# Substitutions in a minibinder against an Amphi-Trp protein

The target is an Amphi-Trp domain-containing protein from Gammaproteobacteria.

Target sequence: MKSKTEFKHEALLDASDIQDVLKAISKGVGKGKLEFSDDKDGELTLEPQGLLRLKVTASEEDDRQQFEIKVRWEKSPKAISKTPPKIA

Starting binder sequence: GKVRVEVNWRGLRRVLAGVDEEDRARLEAEIEEIAREAEERPDPRETRRKLRELARKISRARKDGRKVRMLVLYAGEGSDPTYSIFFYIVD

Folding the sequences together gives this model.
Amino acid sequence: MKSKTEFKHEALLDASDIQDVLKAISKGVGKGKLEFSDDKDGELTLEPQGLLRLKVTASEEDDRQQFEIKVRWEKSPKAISKTPPKIA
Amino acid sequence: GKVRVEVNWRGLRRVLAGVDEEDRARLEAEIEEIAREAEERPDPRETRRKLRELARKISRARKDGRKVRMLVLYAGEGSDPTYSIFFYIVD
């Protein structure tokens, strides 16, 4: 029922390039507007606002290490009607 | 404020290393022109279109069959909106 729009992108980058990607994402979060696009048809615009929920996970196994950073927030209403709600 | 364009030149040079020297110079000039135009006359849709075209041109110009991918991040609103453009090789 509920539609889902997502942007997915995978890359193999060295640490310096990862650092630069993270800086760009950080800048968009701080400014309140972050747009992803790539060489395919994918694109998605996010507008972080209000309190942002952070979840950080990190793990280590025998042959790999990883971490994930998840940031979530509720969408801003696009417009707030000045008309009082109608009561059925 | 003006739009700022930041190209990851390290990544771009890596992807262009697999392209003939003549094509490399032309493609480098093309990205510089795209960046200048975006900063002077911001048009996000046109900039995205040109960047997508460029990534395809680079991929076609490589002789070793390895594909080029591109990621663009735009940080908007406020005093200095910024495009950050990354090119890199995939197998």

All structures and binding changes described here are computational predictions, not measurements.

## Mutant 1

Suppose the binder takes two substitutions, arginine 48 to asparagine and arginine 69 to lysine. What happens to binding? It is predicted to weaken greatly, so the starting design remains the baseline.

In helix 3, Asn48 trades arginine's salt bridges with target Glu35 and Glu43 for a hydrogen bond to Ser37. In strand 2, Lys69 stays positive but loses the salt bridges to target Asp38 and Asp39 and the hydrogen bond to His9. Poorer pairing with these acidic residues probably explains the drop.

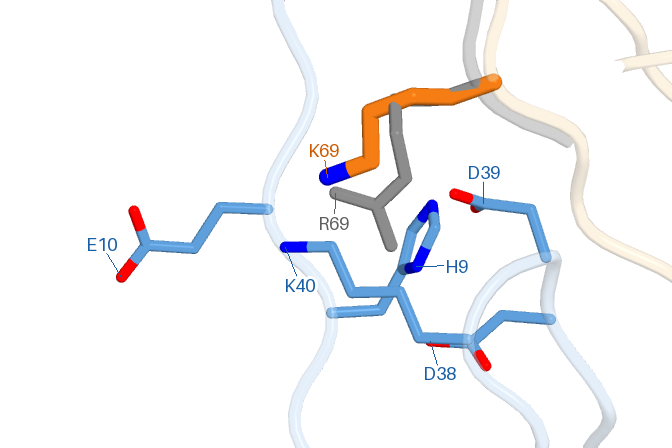
Arginine 69 (old, gray) to lysine (new, orange), with target His9, Glu10, Asp38, Asp39 and Lys40 in blue. Here and below, any dashes link polar atoms that lie close in one sampled model; the description keeps to bonds found in a majority of the models.

## Mutant 2

Which binds more tightly, the baseline or a mutant with arginine 10 to leucine and tyrosine 74 to histidine? The baseline is predicted to.

In helix 1, Arg10 touches target Ser16 and pairs with Asp17, whereas uncharged leucine finds no lasting partner. In strand 2, His74 keeps tyrosine's contacts with target Glu35 and adds a hydrogen bond. The lost charge pair is a plausible cause, though neither substitution is tested alone.

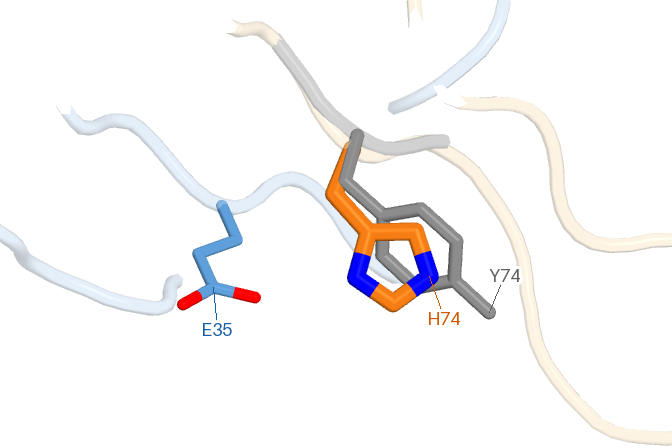
Tyrosine 74 to histidine, beside target Glu35.

## Mutant 3

You need a binder at least as good as the baseline. Does arginine 14 to tyrosine with leucine 71 to serine clear that bar? No, it is predicted to fall far short.

In the baseline, Arg14 of helix 1 forms salt bridges with target Asp14 and Asp17, while Leu71 of strand 2 nestles against target Phe7, His9 and Val21. The mutant cannot be placed reliably on the target, so blaming the loss of charge and nonpolar bulk is an inference.

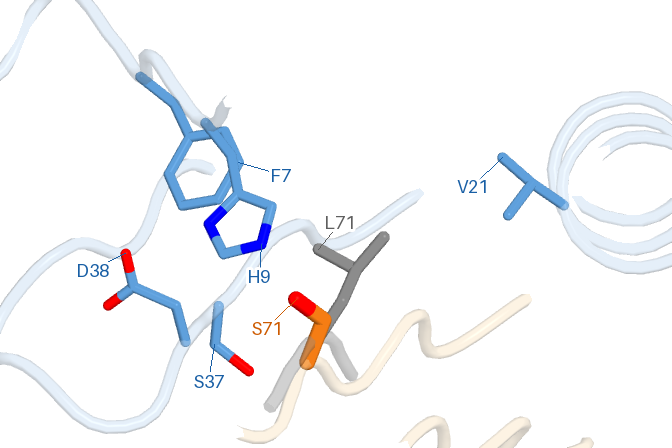
Leucine 71 to serine, near target Phe7, His9 and Val21.

## Mutant 4

Is leucine 73 to isoleucine better, worse or a tie? Better in the prediction, and it becomes the baseline.

On strand 2, Leu73 meets a hydrophobic patch of target Val21, Ala24, Ile25 and Phe36. Ile73 keeps all but Val21, so the contacts do not explain the gain. Isoleucine branches next to the backbone and favors strands, which may steady this one where it pairs with the target.

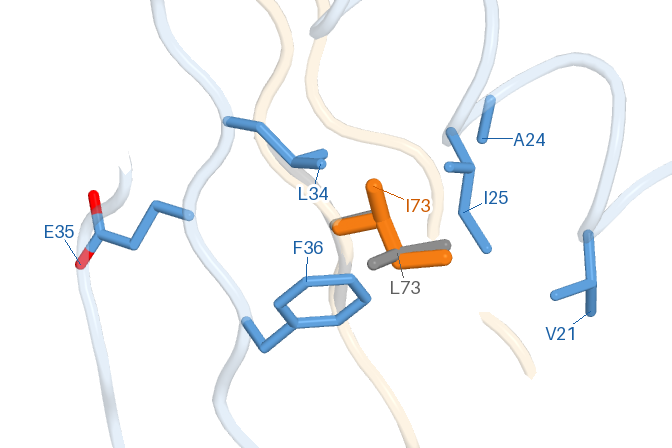
Leucine 73 to isoleucine, among target Val21, Ala24, Ile25 and Phe36.

## Mutant 5

What is the verdict on glutamate 6 to aspartate with leucine 71 to lysine? Strongly detrimental to predicted binding.

Glu6, in strand 1, pairs with target Lys27, and the shorter aspartate may struggle to reach it. Lysine puts a charge where Leu71 lies against the rings of target Phe7 and His9, and burying a charge is usually costly. No dependable bound structure emerges to check either idea.

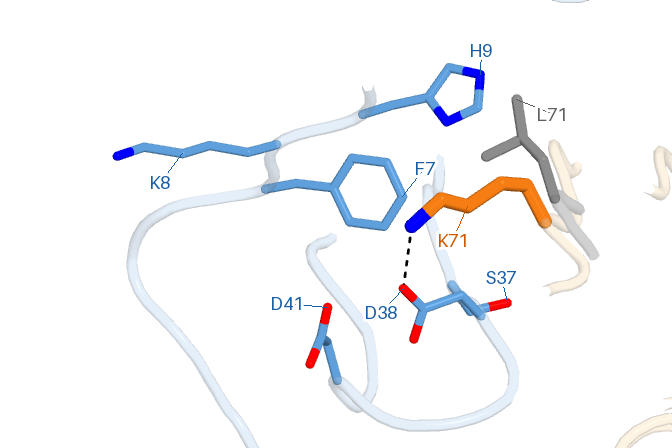
Leucine 71 to lysine, near target Phe7, His9 and Asp38.

## Mutant 6

Suppose tyrosine 74 to alanine and tyrosine 88 to phenylalanine are introduced together. How does binding respond? It is expected to weaken sharply.

Ala74 keeps its backbone hydrogen bond to target Glu35 but loses the ring's packing against Lys33 and Glu35. In strand 3, Phe88 still touches target Ala11 and Leu13 but has no hydroxyl to bond with His9 and the Glu10 backbone. Binder Asn8 and Arg52 also lose hydrogen bonds, so several losses may contribute.

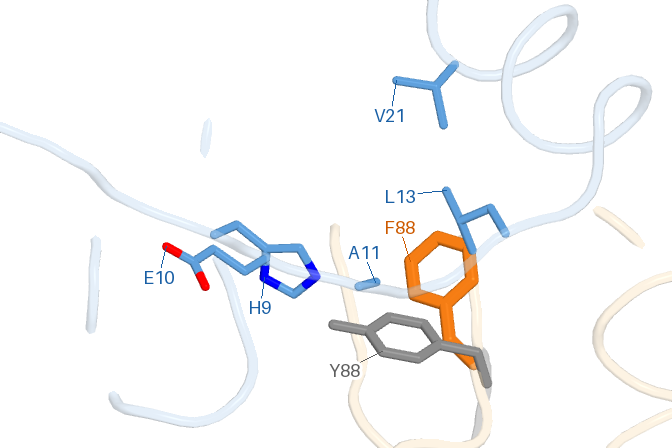
Tyrosine 88 to phenylalanine, with target His9, Glu10, Ala11 and Leu13.

## Mutant 7

Compare arginine 69 to lysine with the baseline: which holds the target more tightly? The baseline does, by prediction.

Arg69 reaches target His9, Asp38, Asp39 and Lys40, while Lys69 only hydrogen-bonds to the backbone of target Glu10. Positive charge alone seems insufficient here. Arginine's broad, flat tip can engage several partners in a way that lysine's compact amine apparently cannot.

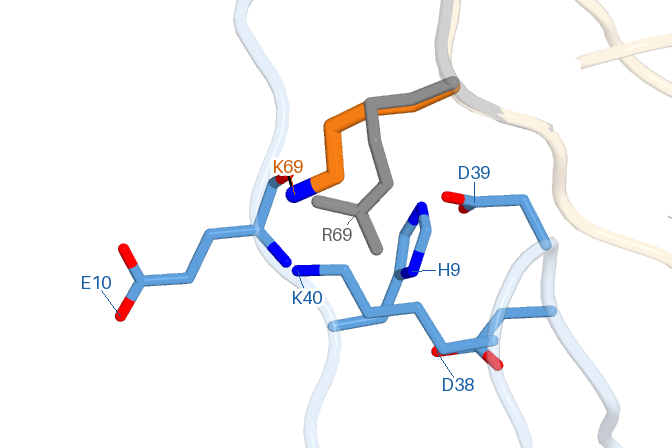
Arginine 69 to lysine, with target His9, Glu10, Asp38 and Asp39.

## Mutant 8

Does leucine 71 to methionine with valine 72 to leucine at least match the baseline? No, its computed binding falls short.

Met71 touches target Val21 as well as Phe7 and His9, and Leu72 preserves the backbone hydrogen bond to target Ser37. However, binder Ile73 loses contact with target Ile25. Methionine's flexibility, or the loss of strand-favoring valine, may outweigh the added packing.

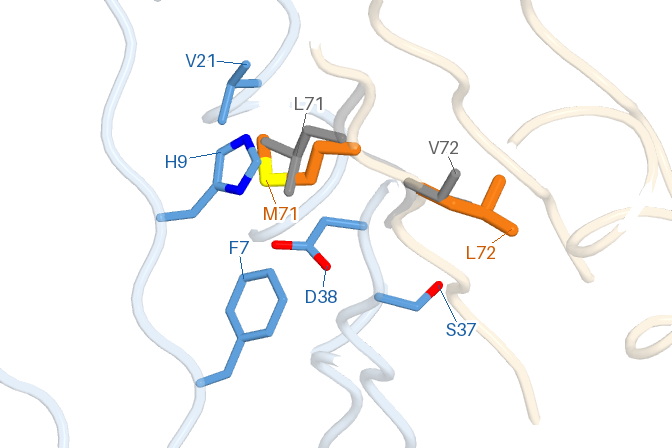
Leucine 71 to methionine and valine 72 to leucine, near target Phe7, His9, Val21 and Ser37.

## Mutant 9

How would you tag leucine 71 to methionine with alanine 75 to serine: better, worse or tie? Much worse, as modelled.

Met71 again adds contact with target Val21, and Ser75, on strand 2, touches target Lys27 as alanine does. Binder Arg52 switches its salt bridge from target Glu43 to Asp41 and loses hydrogen bonds to that loop's backbone. The contacts at the substituted positions leave so large a drop unexplained.

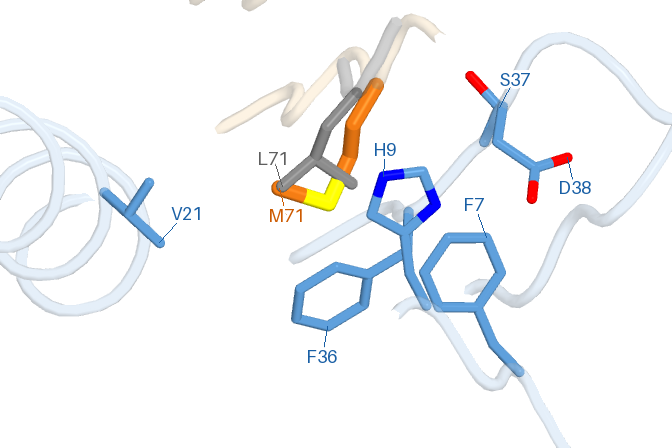
Leucine 71 to methionine, with target Phe7, His9, Val21 and Phe36.

## Mutant 10

What is the verdict on tyrosine 88 to phenylalanine alone? It is predicted to be highly detrimental.

The ring still rests against target His9, Ala11 and Leu13, but the hydrogen bonds to His9 and the Glu10 backbone vanish. Binder Arg69 also loses its bond to target His9. Since only a hydroxyl is removed, that group appears to organize a polar network around the histidine.

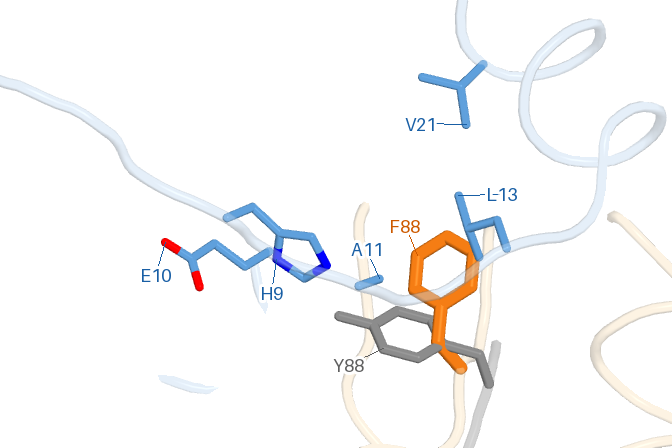
Tyrosine 88 to phenylalanine, beside target His9, Glu10, Ala11 and Leu13.

## Mutant 11

If the binder receives alanine 75 to glutamate and phenylalanine 86 to asparagine, what becomes of binding? It is expected to be far weaker.

Ala75 sits against target Lys27, and Phe86, in strand 3, covers target Asp20 and Val21. Glutamate could pair with the lysine but may be too large for the space, while asparagine gives up a broad nonpolar face. The mutant's position on the target is too uncertain to confirm either effect.

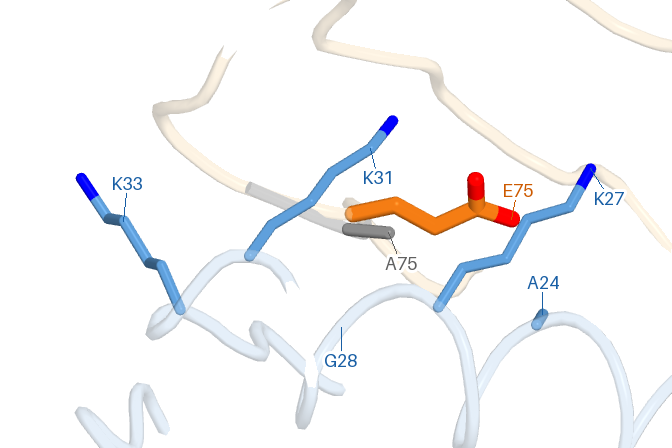
Alanine 75 to glutamate, near target Ala24, Lys27, Gly28 and Lys31.

## Mutant 12

Between glycine 76 to alanine and the baseline, which is the tighter binder? The prediction favors the baseline.

In the loop after strand 2, Ala76 retains the backbone hydrogen bond with target Lys33 and adds packing against it. The contacts therefore offer no explanation. Glycine may allow a backbone bend that alanine strains.

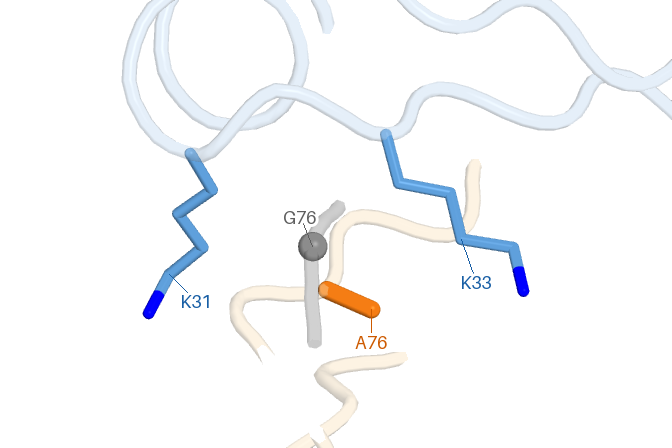
Glycine 76 to alanine, with target Lys31 and Lys33.

## Mutant 13

With the baseline as the bar, does arginine 10 to alanine plus arginine 69 to asparagine clear it? No, its predicted binding is weaker.

Ala10 gives up the salt bridge to target Asp17. Asn69 still touches target Asp39 but loses the charge pairing with it and Asp38, along with the bond to His9. Both substitutions remove positive charge facing acidic residues, so either could be responsible.

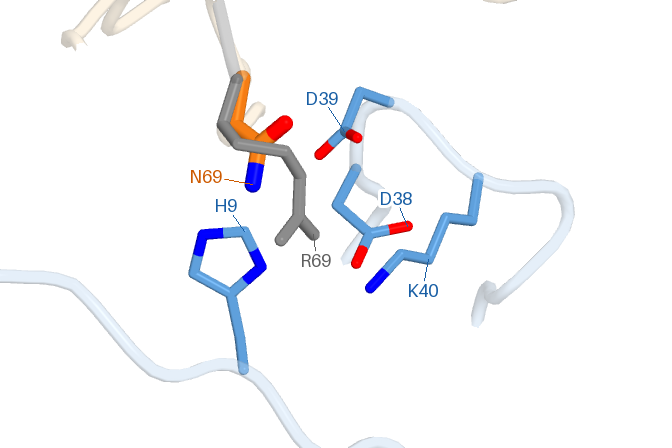
Arginine 69 to asparagine, near target His9, Asp38, Asp39 and Lys40.

## Mutant 14

Better, worse or tie: which fits tyrosine 74 to lysine with tyrosine 83 to isoleucine? Better, as computed, and both join Ile73 in the baseline.

Lys74 keeps the backbone bond and packing with target Glu35 but no longer touches Lys33. Binder position 83, in strand 3, has no persistent target contact before or after. The contacts do not account for the gain, which might reflect favorable charge near target Glu35 or a steadier binder strand.

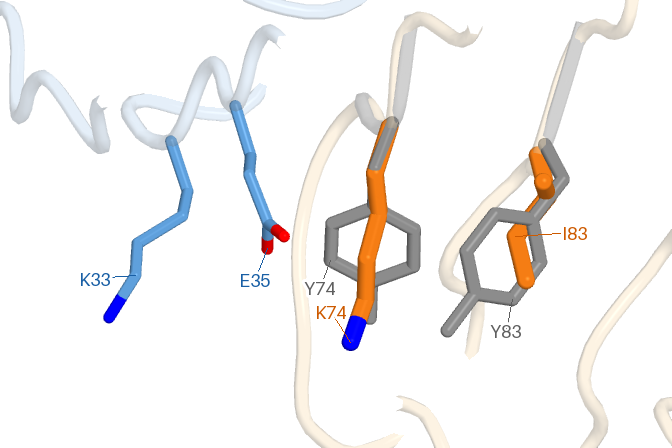
Tyrosine 74 to lysine and tyrosine 83 to isoleucine, with target Lys33 and Glu35.

## Mutant 15

What is the verdict on tryptophan 9 to glutamate with proline 81 to glutamine? Beneficial in the prediction, so both enter the baseline.

Position 9, in helix 1, makes no lasting target contact, and position 81, in strand 3, only grazes target Lys31 with either side chain. Elsewhere, some packing shifts, and binder Lys74 and Asp80 gain salt bridges to target Glu35 and Lys31, respectively. Removing the rigid proline may let its neighbors settle, though the two substitutions' effects cannot be separated.

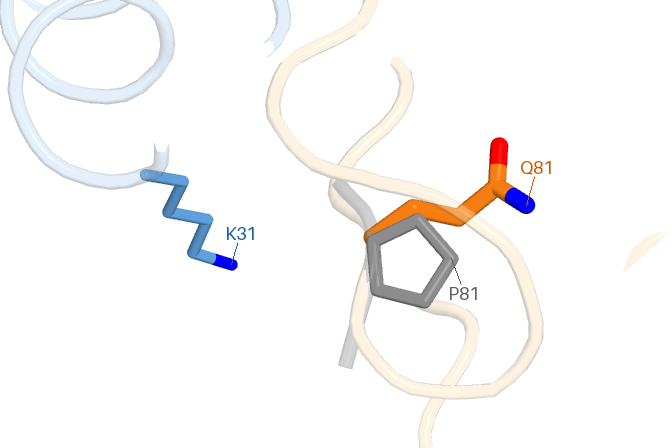
Proline 81 to glutamine, beside target Lys31.

## Mutant 16

Suppose the substitutions are leucine 71 to histidine and phenylalanine 86 to tyrosine. What happens to binding? It is predicted to drop steeply.

His71 hydrogen-bonds to target His9 and touches Asp38, but leaves Phe7. Tyr86 bonds to the backbone of target Asp20 but leaves Ala24. Binder Arg48 also loses its salt bridge to target Glu35. The new hydrogen bonds probably fail to repay the cost of placing polar groups in largely nonpolar surroundings.

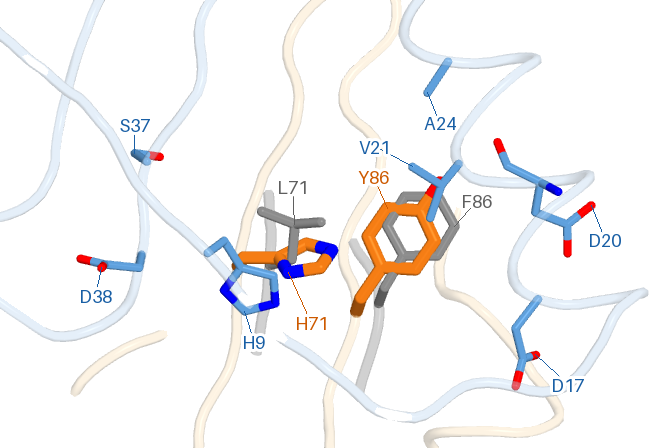
Leucine 71 to histidine and phenylalanine 86 to tyrosine, with target His9, Asp20, Val21, Ala24 and Asp38.

## Mutant 17

Compare the baseline with arginine 48 to glutamine plus isoleucine 73 to tryptophan: which binds more tightly? The baseline, by a wide predicted margin.

Gln48 replaces salt bridges to target Glu35 and Glu43 with hydrogen bonds to Ser37 and the Asp38 backbone. Trp73 spreads across the target's hydrophobic patch, adding Val21 and Leu34. Lost charge pairing, crowding by the large ring, or both may outweigh that wider contact.

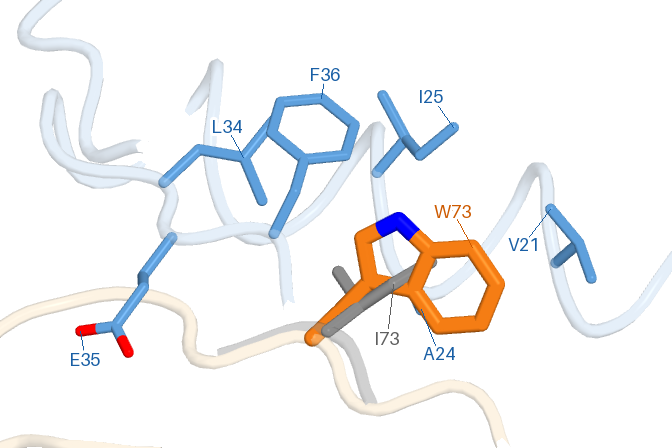
Isoleucine 73 to tryptophan, among target Val21, Ala24, Ile25, Leu34 and Phe36.

## What this target wants from a binder

The best design is mutant 15, predicted to bind far better than the start through a confidently modelled interface. It carries leucine 73 to isoleucine, tyrosine 74 to lysine, tyrosine 83 to isoleucine, tryptophan 9 to glutamate and proline 81 to glutamine.

Final binder sequence: GKVRVEVNERGLRRVLAGVDEEDRARLEAEIEEIAREAEERPDPRETRRKLRELARKISRARKDGRKVRMLVIKAGEGSDQTISIFFYIVD

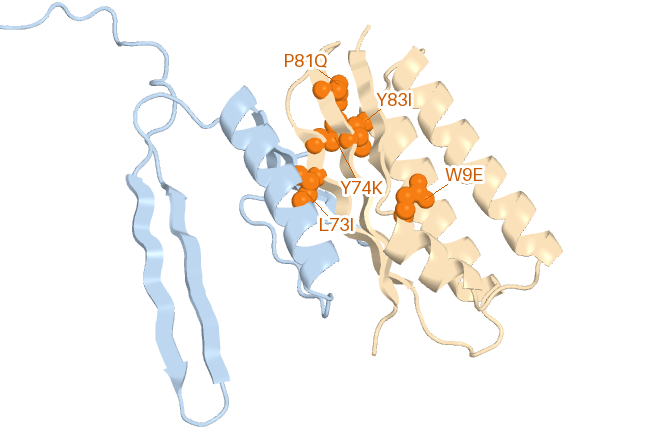
The final complex, with the target pale blue, the binder pale orange and side chains that differ from the start as orange spheres.

The predictions favor a binder whose backbone, at positions 70, 72, 74 and 76, pairs along the target from Asp39 to Lys33. They favor nonpolar side chains alongside: Leu71 against target Phe7 and His9, Ile73 against target Ala24, Ile25 and Phe36, and Phe86 on the target helix. Small Ala75 and Gly76 appear to suit the strand's end.

Among polar contacts, they favor the Tyr88 hydroxyl for target His9 and Glu10, and arginine at 69 for target Asp38 and Asp39. Binder Arg10, Arg48 and Lys74 meet other acidic residues, Arg52 holds the target's loop backbone, and binder Glu6, Glu77 and Asp80 face target lysines, although none of these is tested alone.

The predictions argue against removing the Tyr88 hydroxyl or replacing Arg69 or Gly76. Less directly, the paired substitutions warn against polar residues at 71 or 86 and uncharged ones at 10 or 48.